The target was the translationally-controlled tumor protein homolog from fungi.

Target sequence: MLIYKDILTGDEIISDSYNLKEIDGVVYEADCTKITVGGESFDTGANASAEEQEEGAEDSAETKIDVVYSFRLNETGFDKKGYLTYLKGYMKAVKDGLKKKGADEATIKDFETKASGYAKKIISNFKDYEFFTGESMNPDGMIVLLNYREDGVTPYVTVWKHGLEEMKV

Starting nanobody, numbered sequentially along the chain: QVQLQESGGGLVQAGGSLRLSCAASGNPSILRRMGWYRQAPGKEREFVAAIGESGTPHYADSVKGRFTISRDNAKNTVYLQMNSLKPEDTAVYYCASGALNYWGQGTQVTVSS

A model of the two together, with the target as the first chain:
């Protein structure tokens, strides 16, 4: 099992238990599922016949998006100008990370071109995205994007390929 | 930080109509997509309708043509117009943010035959 960590913060962002689809050579997109967390009781601890005294397990249950819950991602907000300012700094930090790992200039230029292209897609659809930090809430780290597929019901996340490093577990 | 409050539920005869409202407060400017879900007794919570910030709606097949979702971004309010109600629509209706991080307390809709 591979965990993908933010190269800037060390936050665990996503794993290969998700079907990560590479898009435009610069991001991964992964479909998510809605999960029910809490409220289930597998033990029959109380054998009470007065069912009205026990709140149903469903009363404390919450519906969550699986990746957001599992990796403790934290929702945040941006206006378009704020996101563009953030993204410029983030892309510079990712590029600097690639250079430190020995990436050649062709690789760096390829990243810049592809990232700029995908960024235009984000900006064109800006109102459709919701934004998450990793667990540390570090504002300079990767911002994970959430949107819905054309069916209107399937959530998916977008993560920057070059901002991730693999950790085998 | 964000609070969602539903209203407009009640008892109605089959074939009747109801209009639900969901008012957002606290820090509603972070909300984009908003949706309605419902849960009948003994069943899992199911998707009903959603609307993006741009106004694009999506509906579950079971409610298409009968329910209409809309929003007033100036009032930070989302609406669900429910027409041609059936007993099968009986449930607690919940408003939720698109990330499912914020939920209202729910409003009961009961459709009698």
């Amino acid at each position: 099992m591979l965990i993908y960590k933010d190269i800037l913060t060390g936050d665990e962002i996503i794993s290969d238990s998700y079907n990560l689809k590479e898009i435009d050579g610069v991001v991964y997109e992964a479909d998510c599922t809605k999960i029910t967390v809490g409220g289930e009781s597998f033990d029959t601890g109380a054998n009470a016949s007065a069912e009205e005294q026990e709140e149903g397990a469903e009363d404390s249950a919450e519906t969550k998006i699986d990746v957001v819950y599992s990796f403790r991602l934290n929702e945040t907000g941006f206006d378009k100008k704020g996101y563009l300012t953030y993204l410029k700094g983030y892309m510079k930090a990712v590029k600097d990370g690639l250079k430190k790992k020995g990436a050649d200039e062709a690789t760096i230029k390829d990243f810049e071109t592809k990232a700029s292209g995908y960024a235009k897609k984000i900006i064109s659809n800006f109102k459709d995205y919701e934004f998450f930090t990793g667990e540390s809430m570090n504002p300079d780290g990767m911002i994970v994007l959430l949107n819905y597929r054309e069916d209107g019901v399937t959530p998916y996340v977008t993560v920057w390929k070059h901002g991730l490093e693999e950790m085998k577990v | 930080q964000v609070q969602l409050q539903e209203s407009g539920g009640g008892l109605v005869q089959a074939g009747g109509s109801l209009r639900l409202s969901c008012a957002a407060s606290g820090n509603p400017s972070i909300l984009r997509r908003m949706g309605w879900y419902r849960q009948a007794p003994g069943k899992e919570r199911e998707f009903v309708a959603a609307i993006g910030e741009s106004g694009t709606p999506h509906y579950a097949d079971s409610v298409k043509g009968r329910f209409t979702i809309s929003r007033d971004n100036a009032k930070n309010t989302v609406y669900l117009q429910m027409n041609s109600l059936k007993p099968e629509d009986t449930a607690v209706y919940y408003c939720a943010s698109g990330a499912l991080n914020y939920w209202g307390q729910g409003t009961q809709v009961t459709v009698s035959s």

Every structure and binding effect described here was inferred by computation, and none was measured.

## Trial 1: Positions 32, 98 and 99

R32->T + G98->E + A99->N was predicted to impair binding severely. In the starting nanobody, R32 of CDR1 hydrogen-bonded to the backbone of target F78 and Y129. In CDR3, G98 and A99 used their own backbones to bond with target Y148 and E130, respectively. The variant could not be placed reliably on the target, so the damage could not be traced to any one mutation.

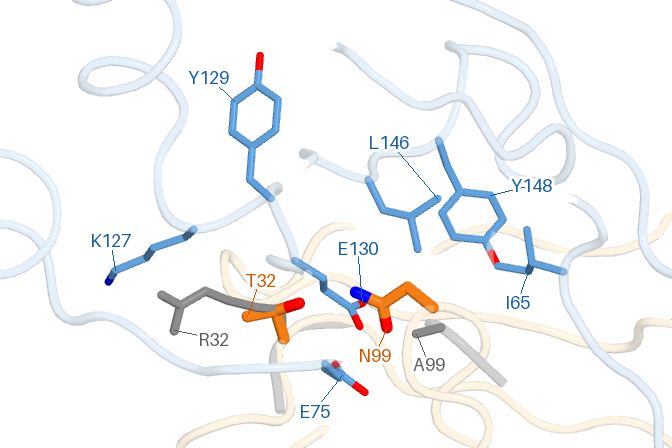
R32->T and A99->N laid onto the earlier pose near target Y129 and E130, with old side chains gray, new ones orange and target residues blue. Dashes in these pictures mark polar contacts in a single prediction; the text counts only contacts that most of the models share.

## Trial 2: Positions 33, 98 and 101

R33->K + G98->F + N101->R made a far poorer predicted binder than the starting design. Binder R33 had rested against target Y148 and bonded to the backbone of target G152, while binder N101 had bonded to target E75. No dependable pose emerged. Phenylalanine may have crowded the spot where glycine let the backbone approach the target, but it was not tested alone.

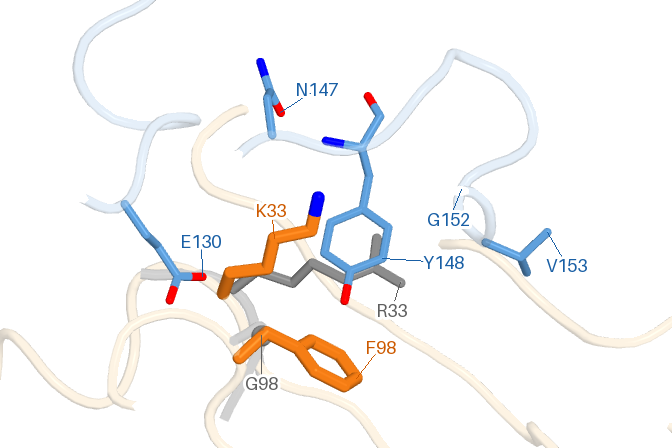
R33->K and G98->F laid onto the earlier pose, with target E130, Y148 and G152.

## Trial 3: Aromatics at 32 and 99

R32->Y + A99->W underperformed badly in silico. The binder's small A99 had sat against target F132, and its R32 against target K127 and E130. Tryptophan plausibly needed too much room, and tyrosine could not reproduce arginine's hydrogen bonding, although there was no trustworthy pose to confirm either idea.

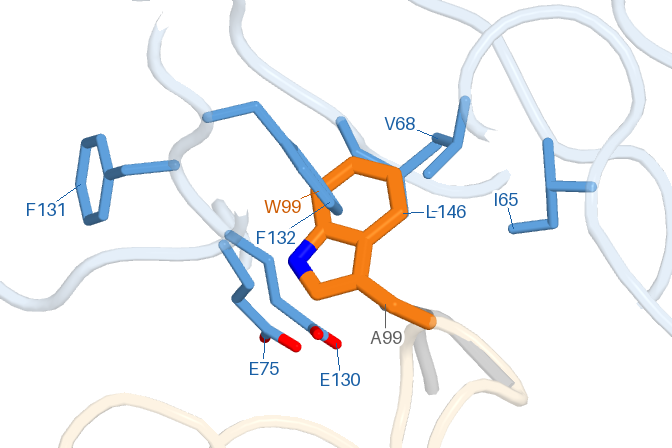
A99->W laid onto the earlier pose, among target I65, E75, E130 and F132.

## Trial 4: Positions 32, 98 and 101

R32->W + G98->N + N101->G was expected to reduce affinity sharply. It removed the side chains that had bonded to the target's F78 and Y129 backbone and to its E75. Those losses could account for the result, but the variant's placement was too uncertain to reveal its contacts.

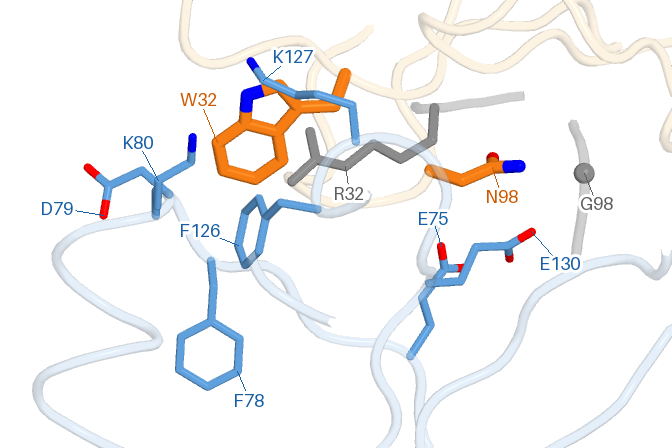
R32->W and G98->N, with target E75, F78, K127 and E130.

## Trial 5: Asparagine at 33

R33->N alone gave a much poorer predicted binder, with no well-defined pose. Asparagine is shorter than arginine and uncharged, so it probably could not both lie along target Y148 and reach the backbone of target G152.

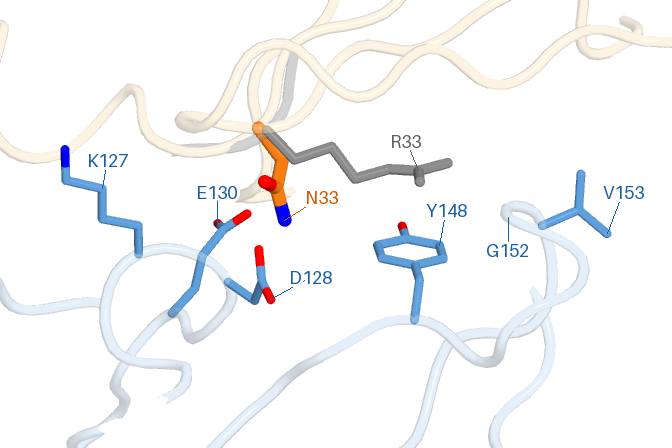
R33->N laid onto the earlier pose, near target D128, Y148 and G152.

## Trial 6: Charges at 100 and 101

L100->E + N101->R was predicted to impair binding greatly. Binder L100 had nestled against target K34 and I65, and binder N101 had bonded to target E75. On paper, the new charges complemented target K34 and E75, yet no convincing complex formed. An opposite charge nearby does not guarantee a salt bridge.

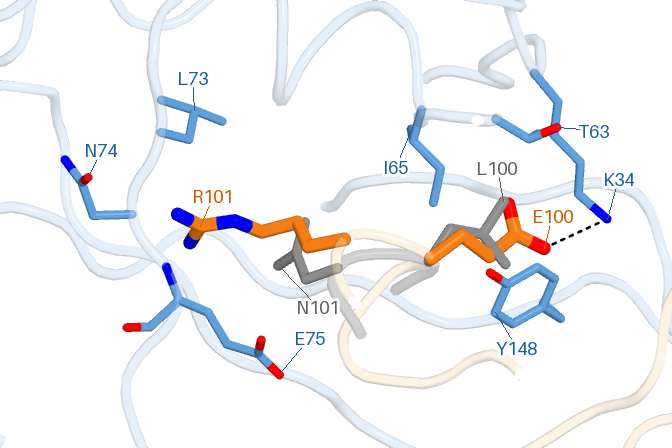
L100->E and N101->R, with target K34, I65 and E75.

## Trial 7: Positions 32 and 102

R32->M + Y102->F underperformed the starting design by a wide margin in silico, and its pose was unresolved. Binder Y102 had only grazed target E75, making position 32 the likelier cause. Methionine offers a long, flexible chain but lacks the donors with which arginine held the target's backbone.

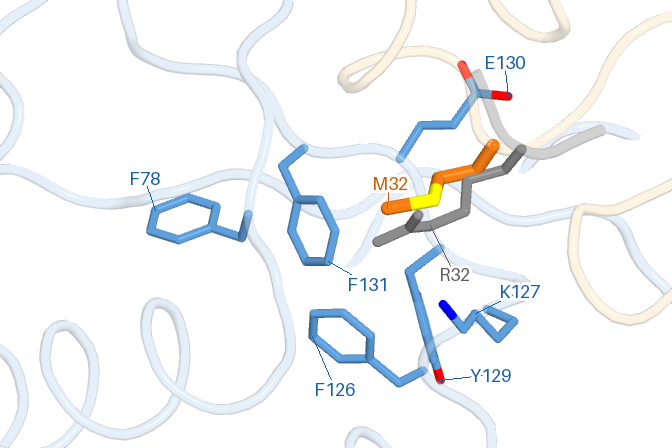
R32->M, with target F78, K127, Y129 and E130.

## Trial 8: Glutamate at 100

L100->E by itself was expected to reduce affinity steeply. No reliable pose remained, suggesting that target I65 and the hydrocarbon stem of target K34 favored a nonpolar partner like leucine. The starting design was still the running best.

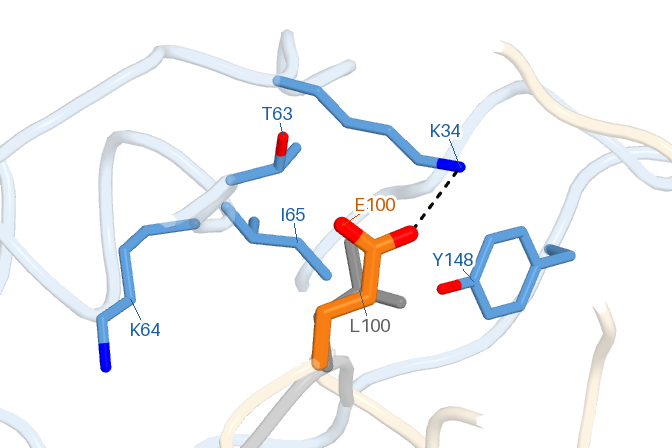
L100->E, with target K34, T63 and I65.

## Trial 9: Positions 53 and 101

E53->L + N101->S was predicted to improve binding. In CDR2, L53 lay against target K127 as glutamate had, and binder S101 preserved the hydrogen bond to target E75. Binder R32 also gained a bond to the backbone of target F126. Both mutated positions kept their partners, so the contacts did not show which mattered more. Both mutations entered the running best.

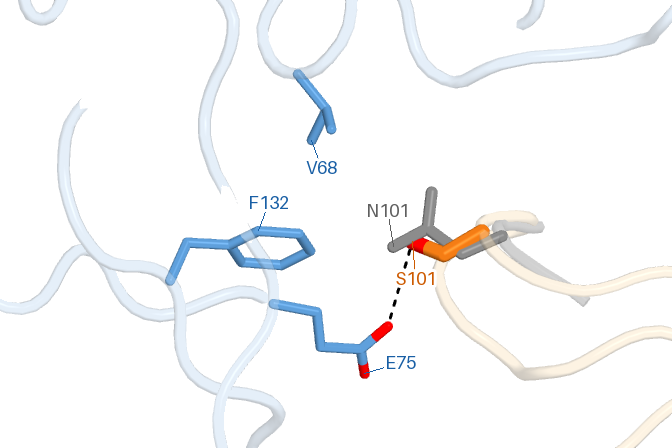
N101->S, with target V68, E75 and F132.

## Trial 10: Glutamine at 58

H58->Q produced a far poorer predicted binder than the running best and was dropped. Glutamine touched target G152 just as histidine had, so the local contact explained little. Farther away, binder R32 shifted its packing from target F126 to F131, and the framework's Y37 lost its hydrogen bond to target K34, hinting at a less favorable overall fit.

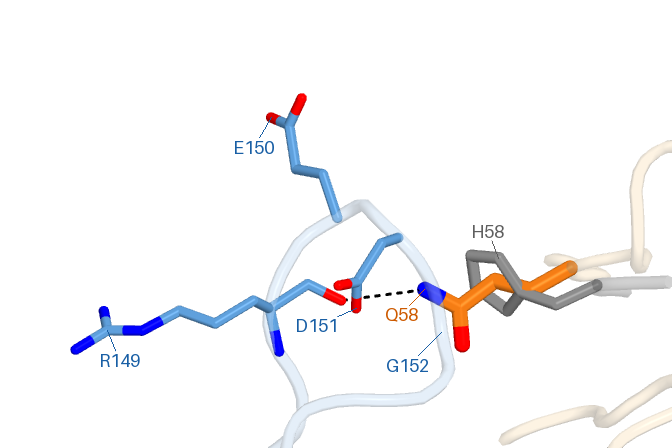
H58->Q beside the target loop from R149 to G152.

## Trial 11: Serine at 99

A99->S outperformed the running best in silico and was carried forward. Serine retained alanine's backbone bond to target E130 and its contact with target F132, while adding a hydrogen bond to target E75. A hydroxyl was apparently small enough to fit and well placed to donate to the carboxylate.

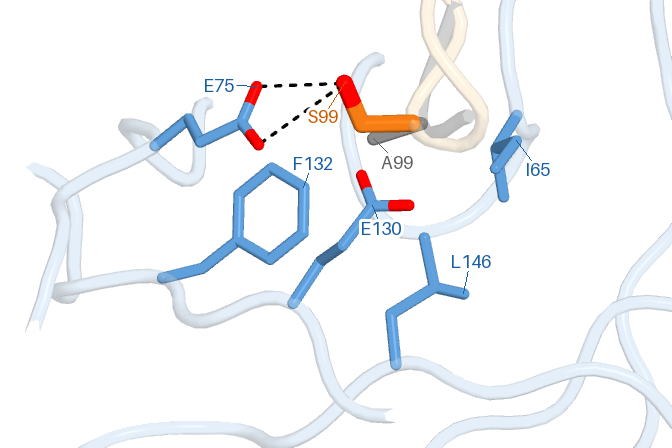
A99->S, with target E75, E130 and F132.

## Trial 12: Positions 53, 58 and 101

L53->F + H58->G + S101->H was predicted to impair binding heavily. Binder F53 still met target K127, but G58 only skimmed the target's D151 to V153 loop, and H101 lost serine's bond to target E75. Binder W103 also gave up its bond to the backbone of target T63. New contacts from binder R33 to target G152 and from binder S99 to target E130 evidently did not compensate.

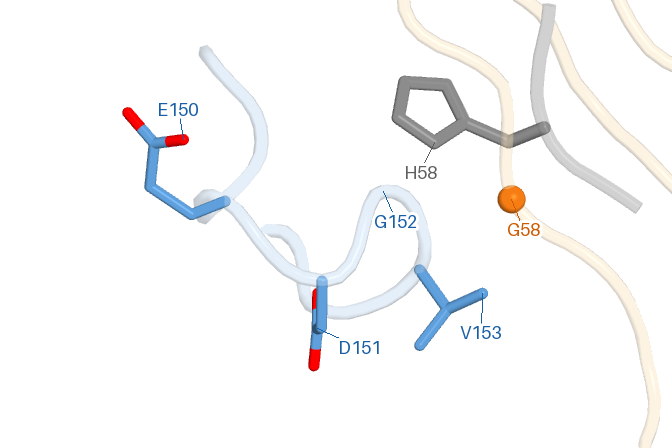
H58->G, with target D151, G152 and V153.

## Trial 13: Positions 30 and 33

I30->L + R33->N was expected to reduce affinity. Binder L30 scarcely reached target G77, where isoleucine had rested. Binder N33 bonded to the backbone of target D128 and, through its own backbone, to target E130, but abandoned arginine's contacts with target Y148 and G152. Together with trial 5, this suggested that arginine's reach mattered.

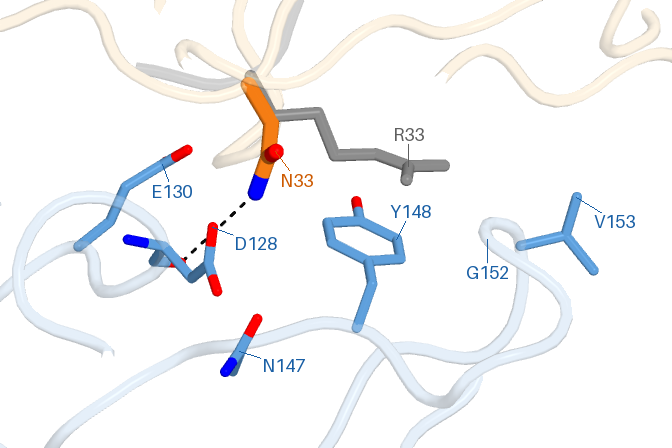
R33->N, with target D128, E130, Y148 and G152.

## Trial 14: Valine at 32

With R32->V, the design underperformed drastically in silico. Valine lay against target D128 and E130, losing arginine's bond to the backbone of target F78 and its packing with target F126. A short, nonpolar side chain was probably a poor match for acidic neighbors and backbone carbonyls.

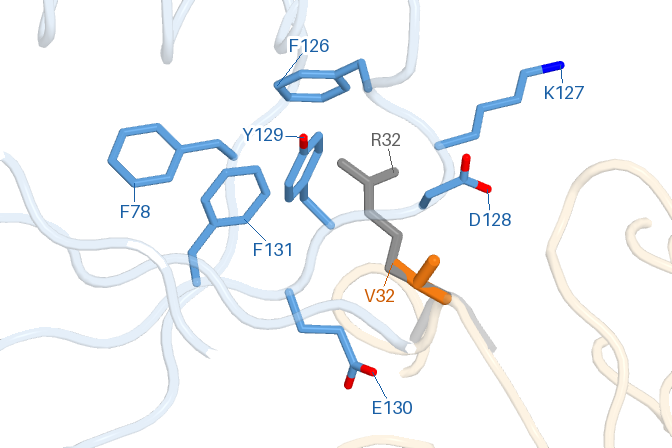
R32->V, with target F78, F126, D128 and E130.

## Trial 15: Phenylalanine at 52

G52->F yielded a poorer predicted binder, leaving the running best unchanged. Glycine had made no lasting contact, whereas the new ring leaned on target D128. The backbone of binder R33 gained a bond to target E130, but binder R32 lost its bond to target F78. That loss, or covering a carboxylate without offering it a polar partner, may have outweighed the added contact.

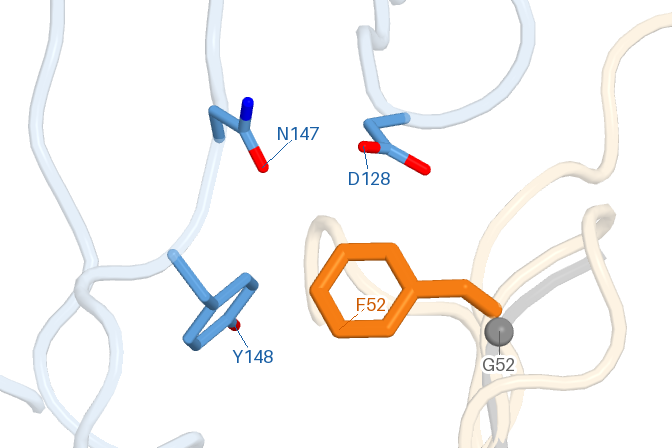
G52->F, with target D128, N147 and Y148.

## Trial 16: Positions 52, 56 and 58

G52->F + T56->R + H58->Q was expected to enhance affinity, and it became the running best. Binder F52 again met target D128, which now formed a salt bridge with binder R56, where threonine had made no stable contact. Binder Q58 stayed against target G152 and bonded to the backbone of target R149.

Elsewhere, binder R33 gained a backbone bond to target E130, and binder F47 reached target G152. Binder I30 left target G77, while binder R32 lost its bond to target F78 and moved its packing from target F126 to F131.

G52->F and H58->Q had each underperformed alone. R56 may have made the difference by pairing with the carboxylate beside F52, but it was never tested alone, so the credit belonged to the combination.

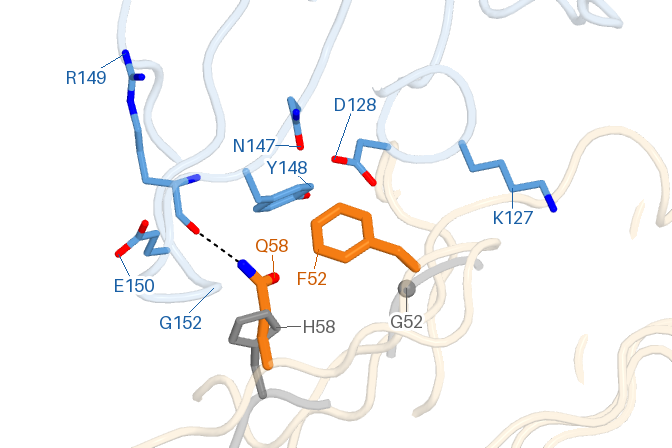
H58->Q and G52->F, with target D128, R149 and G152.

## The resulting design

The overall best came from trial 16 and carried G52->F + E53->L + T56->R + H58->Q + A99->S + N101->S. It was a far better predicted binder than the starting nanobody, with a confidently modelled interface.

Final sequence: QVQLQESGGGLVQAGGSLRLSCAASGNPSILRRMGWYRQAPGKEREFVAAIFLSGRPQYADSVKGRFTISRDNAKNTVYLQMNSLKPEDTAVYYCASGSLSYWGQGTQVTVSS

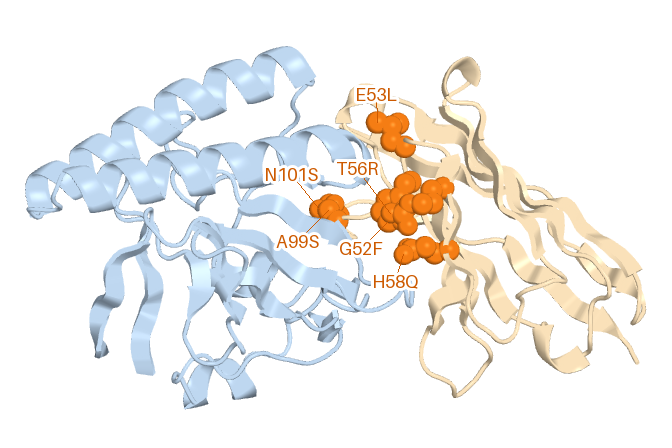
The whole final complex, with the target pale blue, the binder pale orange and side chains that differ from the start as orange spheres.

## What this target wants

The predictions favored arginine at binder positions 32 and 33. In the final model, R32 bonded to the backbone of target F126 and Y129, while R33 spanned target Y148 and G152. Every variant that replaced either one underperformed.

In CDR3, they favored glycine at 98 beside target Y148, small hydrogen-bond donors at 99 and 101 for target E75, and nonpolar leucine at 100 against target K34 and I65. In CDR2, leucine at 53 sat against target K127, and F52, R56 and Q58 were favored as a set, engaging target D128 and the R149 to G152 loop. Framework F47 and W103 supplied further aromatic packing.

The predictions argued against glutamate at binder position 100 and against introducing F52 or Q58 alone. Variants with larger residues at 98, or anything bulkier than serine at 99 or asparagine at 101, also fared poorly, although those mutations always came with others.